A minibinder against a bacterial Activator of Hsp90 ATPase homologue 1/2-like C-terminal domain-containing protein

This site asks a binder to satisfy two kinds of chemistry at once. An exposed strand edge offers backbone hydrogen bonds amid charged and polar side chains, while the helical surface beside it mixes nonpolar groups with hydroxyls. A binder has to cover both without burying polar atoms that have no partner.

Target sequence: MIEPIRLQFEVACPVDRAFEVWTDRIATWWPKDHTVSAEDGRVVVLEGRPGGRIFERRTNGLEHDWGVVTIWDPPNRLGYTWHLNRSPTDATDVEVRFVPAGSAGTRVEIEHRGWDRLGAGGEDWRDRNYGGWSTLLPHYVAAASNSG

Starting binder, 77 residues: SPEERTLIFIFVPPDDDGEDLTEEEIEAIFEALEAEAGDTDDPIDFYIYDENLNPLAARSVNSDNPYGEYRSYFRRQ

This is the structural model for those sequences.
């Protein structure tokens, strides 16, 4: 059993904004170097419903699927499958929870699991994904916390 | 076992001379962060970024980062 990634952090905004920034406003903060195309002008989309797609659309119209929404419980819970740079049949599972923290903030809790499905390389892929989280999340935190 | 890790992201301006922070300045930031964390046993990963979201440094306390220093594998590093 390969243990899941479990992490948490805080953002300086209420839960409904923290959820909105992650979902409806994903394109405003998702960095170019965390995409398949890595091109200027691409669009990142998360369709906010169970079964909704998470994908990027290139400037030439080609799309790259990243995953599918599995839990849609705004503003507190989001779940999705994640297979970026791999086959959809090798998808992992992400759950993001948004919990009030103090009077004006949100604690964001992430669980990322399913590494055993990736075969012999699953532990290495989990470790790469932790690195991915550590470089992705500053963009989210900056956007959600309105830091300037 | 998979313990929940706390991530703390710190965004810093360049120093007053317009130059990148030195190793000594980064160390001082970590010392202040570790002092503010106090005597908790919680595993914490500190990440220092500049205002343009470039990574500057990282440090873990109370439990080594079991995943090491990995970067994104989205091909554009």
């Amino acid at each position: 059993m390969i243990e899941p990634i479990r992490l948490q952090f805080e953002v300086a905004c209420p839960v409904d904004r923290a959820f909105e920034v992650w979902t409806d406003r994903i394109a405003t903060w998702w960095p170019k170097d965390h995409t398949v195309s890595a091109e200027d002008g691409r669009v990142v989309v998360l369709e906010g419903r169970p079964g909704g797609r998470i994908f990027e659309r290139r400037t030439n119209g080609l799309e790259h699927d990243w995953g599918v929404v599995t839990i849609w419980d705004p503003p507190n819970r989001l779940g999705y499958t994640w297979h970026l740079n791999r086959s959809p049949t090798d998808a992992t599972d992400v759950e993001v929870r948004f919990v009030p923290a103090g009077s004006a903030g949100t604690r964001v809790e992430i669980e990322h699991r399913g590494w055993d499905r990736l075969g012999a390389g699953g532990e290495d892929w989990r470790d790469r994904n932790y690195g991915g989280w550590s470089t992705l999340l500053p963009h989210y935190v900056a956007a959600a916390s309105n830091s300037g | 076992s998979p313990e929940e890790r706390t991530l703390i992201f710190i965004f810093v301006p360049p120093d007053d001379d317009g130059e990148d922070l030195t190793e000594e300045e980064i160390e001082a930031i970590f010392e202040a962060l570790e002092a503010e964390a106090g005597d908790t046993d919680d595993p914490i990963d500190f990440y220092i970024y500049d205002e343009n979201l470039n990574p500057l440094a990282a440090r873990s306390v109370n439990s080594d980062n079991p995943y090491g220093e990995y970067r994104s594998y989205f091909r554009r590093q």

All structures here are computed, and each mutation's effect is judged from the predicted complex, with nothing measured. The binder's first strand starts out paired with target R6 and Q8, and its second strand faces the helix carrying target Y130 and S134. Each step is compared with the template, the best design so far. Mutations are always in the binder.

The first step is E4W, and predicted affinity increases. Binder E4, in the loop before the first strand, lies against target R6 and Q8, with its negative charge near target E109. Tryptophan keeps those first contacts and spreads onto target L7, E109, I110 and E111. The gain probably comes from removing the repulsion and laying a broad ring across the target's strands. E4W joins the template.

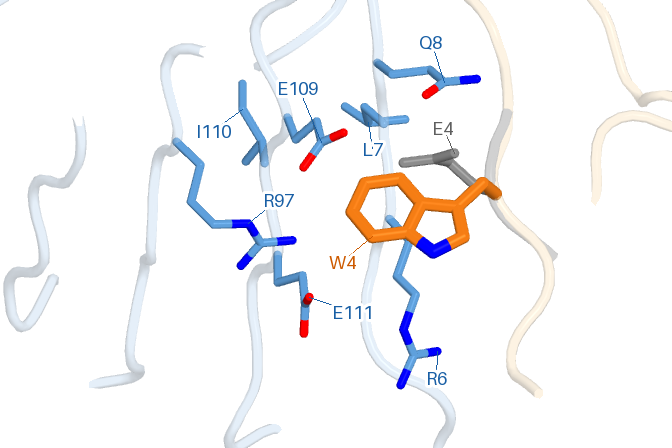
E4W with target R6, L7, Q8, R97 and E109 to E111, showing the old side chain in gray, the new one in orange and the target in blue. The close-ups each come from a single predicted structure, whose polar contacts are dashed; the description keeps to bonds found in a majority of the models.

With Y47L and V61L together, predicted affinity increases again. Binder Y47, on the second strand, hydrogen-bonds to target Y130 and rests on S134, whereas leucine only grazes S134. Position 61, on the third strand, makes no lasting contact in either form. The pose shifts: binder D45 also loses its bond to target Y130, and binder Y67 leaves target R126 and D127, while binder R5 and L7 gain contact with target L7 and F9, respectively. The smaller residue at 47 may let the paired strands settle closer, but neither mutation is tested alone. Both are carried forward.

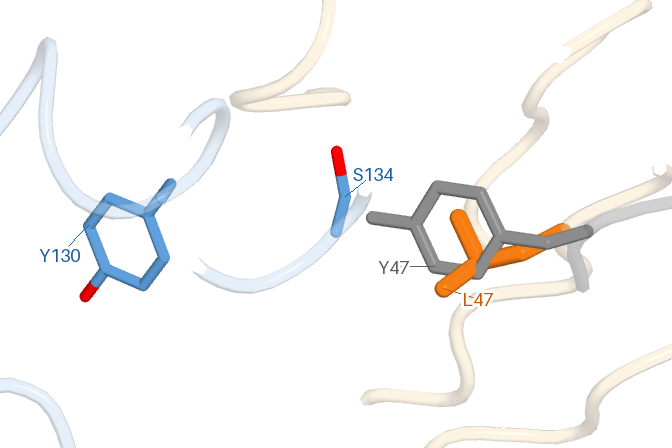
Y47L with target Y130 and S134.

P2W with S72Q leaves predicted affinity essentially unchanged. Binder P2, near the chain's start, touches target E3 and R6, but the larger tryptophan only brushes R6. Loop position 72 stays off the target. Extra bulk finds no new surface here, and the template stands.

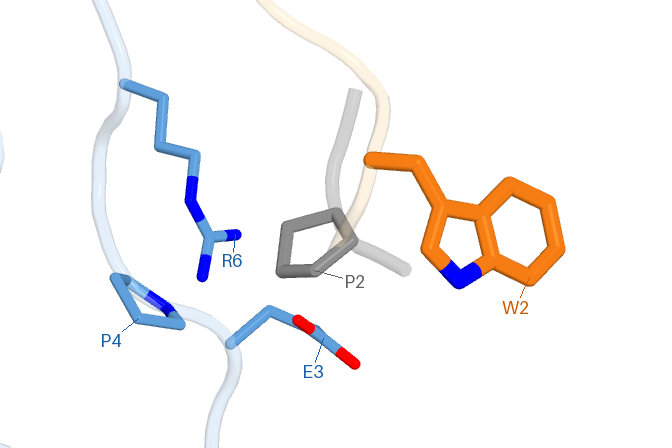
P2W with target E3, P4 and R6.

F9Y and L53I come next, and predicted affinity decreases. Binder F9, on the first strand, sits against a nonpolar patch of target F9, L137, P138 and V141. Tyrosine touches the same residues but brings a hydroxyl with no evident partner. In the loop at 53, isoleucine keeps leucine's contacts with target H139 and A142 and adds P138. Elsewhere, some contacts form and others lapse, including binder Y49's packing against target S134. Stripping water from the hydroxyl is a plausible cost, though the paired mutations leave the cause open. Neither is kept.

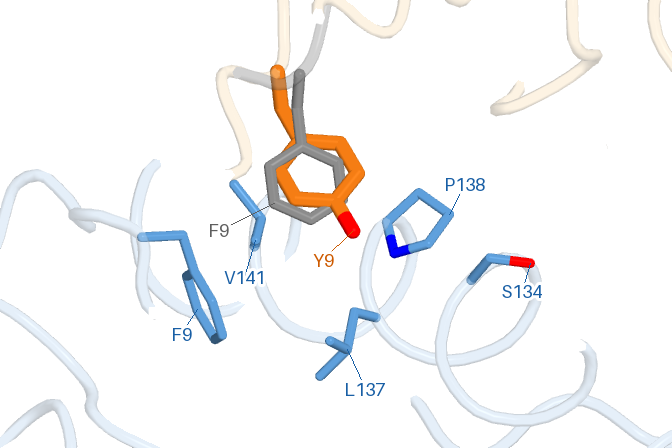
F9Y with target F9, S134, L137, P138 and V141.

Pairing R5H with L53I makes no clear difference to predicted affinity. Histidine preserves the first strand's backbone bonds to target R6 and Q8 but lacks arginine's contacts with target L7 and Y130. Binder I53 touches target P138 and H139, without A142. Its tolerance here points toward F9Y as the cause of the previous decrease, without proving it. The template is unchanged.

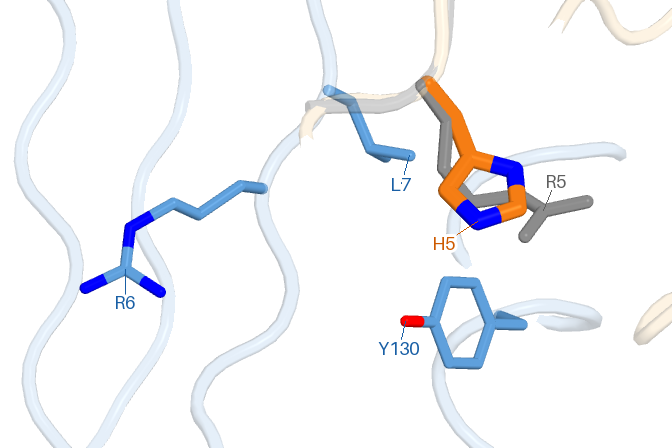
R5H with target R6, L7 and Y130.

For P2D, predicted affinity holds steady. Aspartate gives up proline's contacts with target E3 and R6 and forms no lasting salt bridge with that arginine. As with tryptophan, the loss seems to cost little. The template keeps P2.

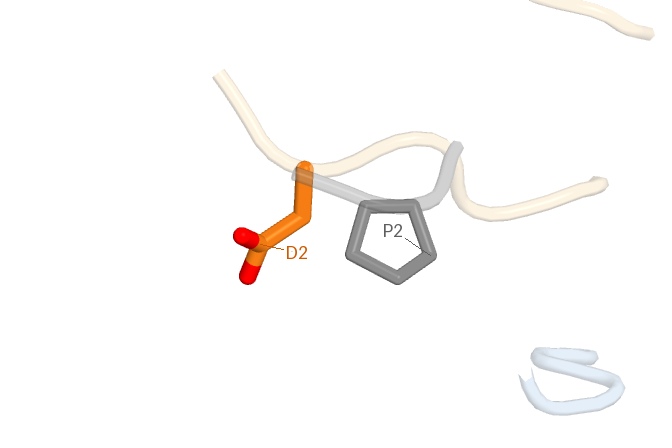
P2D, with the old binder overlaid on the new pose and no target residue near enough to draw.

T6R leaves predicted affinity about level. Binder T6, on the first strand, hydrogen-bonds to target Q8, which arginine only skims, and binder W4 loses touch with target E111. The threonine's bond appears dispensable, perhaps because water can replace it. T6R is not adopted.

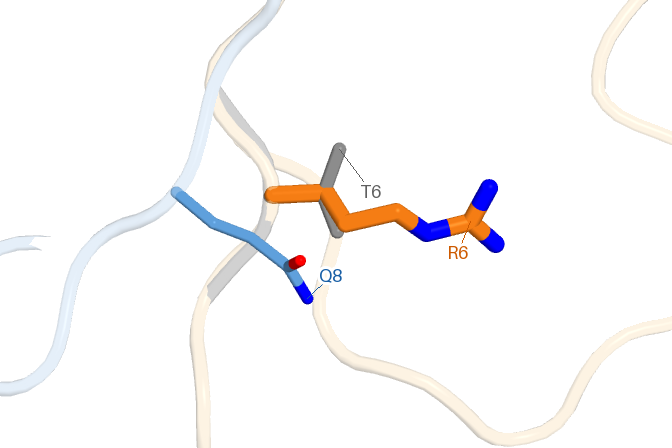
T6R with target Q8.

With R5D, predicted affinity decreases. The backbone bonds to target R6 and Q8 survive, but the short aspartate reaches neither target L7 nor Y130, and binder L7 slips off target F9. Histidine also lost the contacts with target L7 and Y130 without a clear penalty, so that loss alone is an unlikely explanation. Aspartate's negative charge beside nonpolar groups, or its poor fit to strand geometry, may matter more. R5 stays.

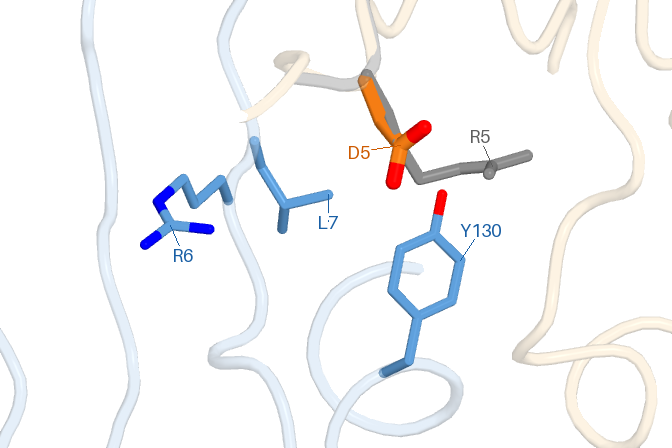
R5D with target R6, L7 and Y130.

Predicted affinity is much the same after E3R. Both side chains at this binder loop position make only glancing contact with target R6, which may be why reversing the charge matters so little. The template retains E3.

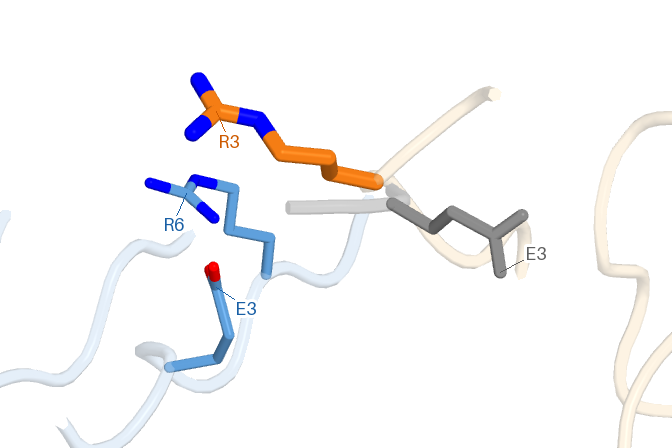
E3R with target E3 and R6.

P55K brings no real change in predicted affinity. The binder's loop proline just reaches target T135, while lysine hydrogen-bonds to target S134. That bond may only repay the cost of fixing a flexible, well-hydrated side chain in place. The mutation is set aside.

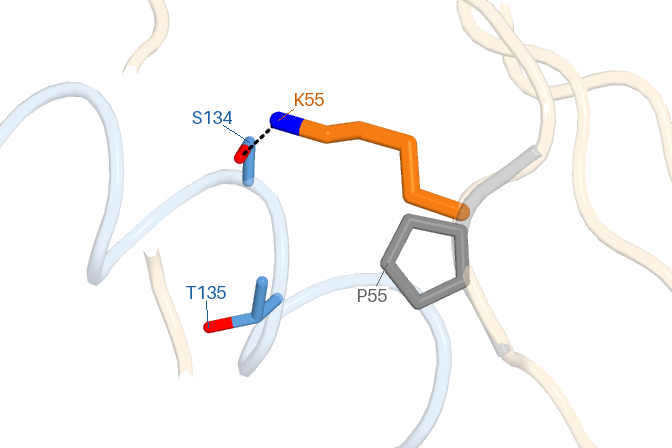
P55K with target S134 and T135.

Under F74W and Q77S, predicted affinity stays where it was. Both positions lie in the binder's tail, and neither engages the target consistently before or after. Neither mutation is carried forward.

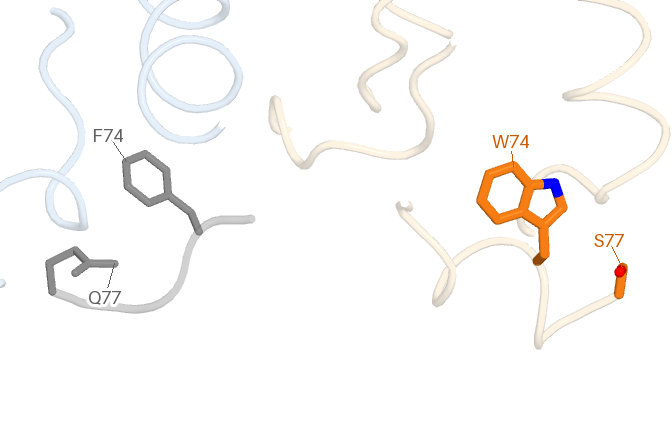
F74W and Q77S, with the old binder overlaid on the new pose and no target residue near enough to draw.

S72R has no clear effect on predicted affinity. Like serine, arginine stays off the target. Elsewhere, binder D45 regains its bond to target Y130 and binder Y67 returns to target R126 and D127, while binder R5 and L7 lose side-chain contacts. These changes may offset each other, and the template remains as it is.

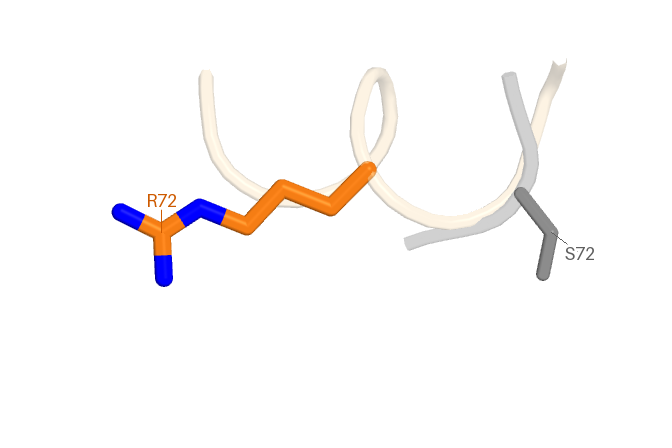
S72R, with the old binder overlaid on the new pose and no target residue near enough to draw.

After R76F, predicted affinity is about the same. The arginine in the binder's tail has no stable partner, whereas phenylalanine reaches target W82 and L84, outside the main site. The contacts do not explain why this nonpolar pairing brings no gain. R76F is not kept.

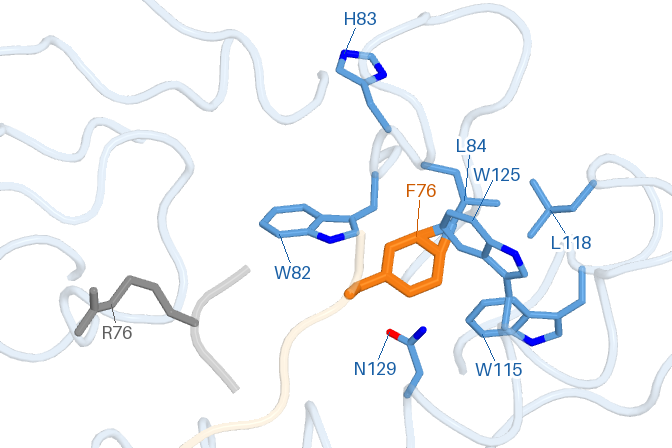
R76F, with the old binder overlaid on the new pose, beside target W82, H83, L84, W115, L118, W125 and N129.

Combining E3Y with F11V leaves predicted affinity roughly unchanged. Tyrosine at 3 grazes target R6, as glutamate does. On the first strand, binder F11 rests on target P138 and V141, which valine no longer holds, while binder L53 gains contact with P138. That may compensate, or this edge of the patch may contribute little. Neither mutation enters the template.

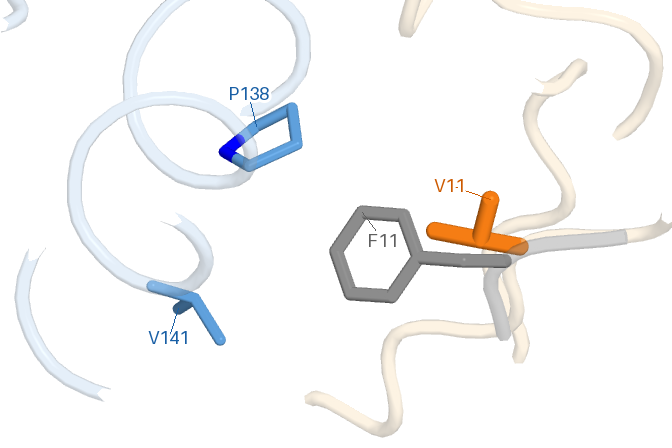
F11V with target P138 and V141.

W4F keeps predicted affinity at a similar level. The pose shifts, and phenylalanine covers target R6, L7, Q8, E109 and E111, missing only I110 from tryptophan's footprint. An uncharged aromatic ring of either size therefore seems sufficient. W4 stays in the template.

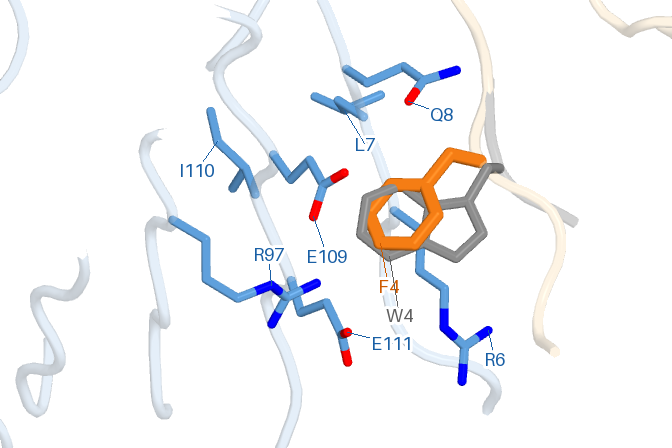
W4F with target R6, L7, Q8, R97 and E109 to E111.

With F74S, predicted affinity hardly moves. Neither the ring nor the small hydroxyl has a lasting target contact, consistent with tryptophan's tolerance at this tail position. The mutation is not adopted.

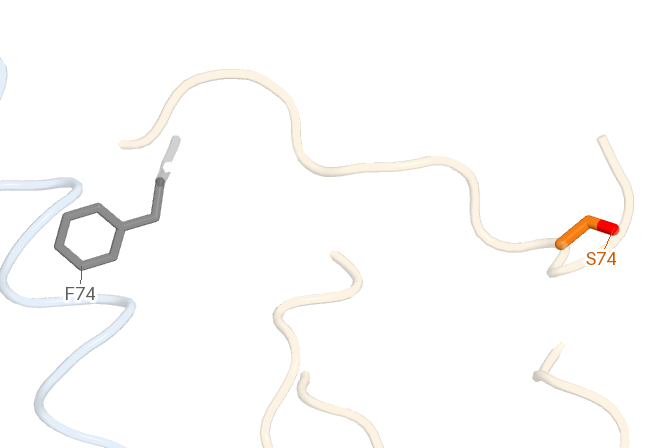
F74S, with the old binder overlaid on the new pose and no target residue near enough to draw.

The best design overall carries E4W, Y47L and V61L. Its interface is modelled with confidence, and its predicted affinity is far above that of the starting binder.

Final binder: SPEWRTLIFIFVPPDDDGEDLTEEEIEAIFEALEAEAGDTDDPIDFLIYDENLNPLAARSLNSDNPYGEYRSYFRRQ

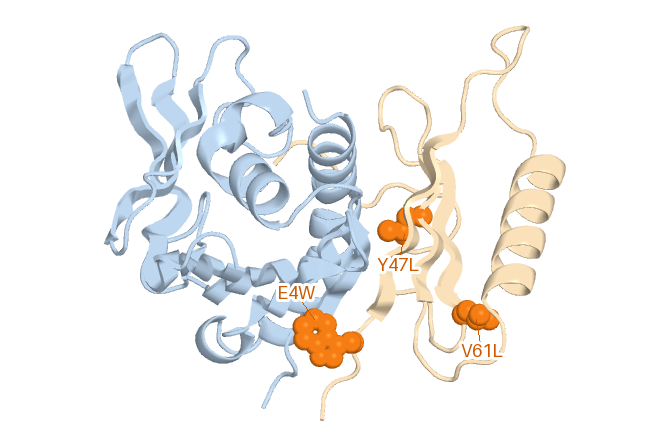
The final complex, with the target in pale blue, the binder in pale orange and the side chains that differ from the start as orange spheres.

For this target, the predictions favor a strand that pairs with target R6 and Q8 through the backbone of binder positions 5 and 7, preceded by an aromatic residue at 4 lying across the target's strands. Binder L7 and F9 supply nonpolar packing, with F9 against target F9, L137, P138 and V141. Along the helical surface, binder Y49 bonds to the backbone of target S134, and binder L53 covers target H139 and A142. Leucine is favored over tyrosine at binder 47, though only in the company of V61L.

The predictions argue against glutamate at binder 4, near target E109, against aspartate at 5, and more tentatively against a hydroxyl on the ring at 9. Binder positions 2, 3, 6, 11, 55 and the tail tolerate the mutations tried, and added contacts at 55 and 76 bring no predicted gain.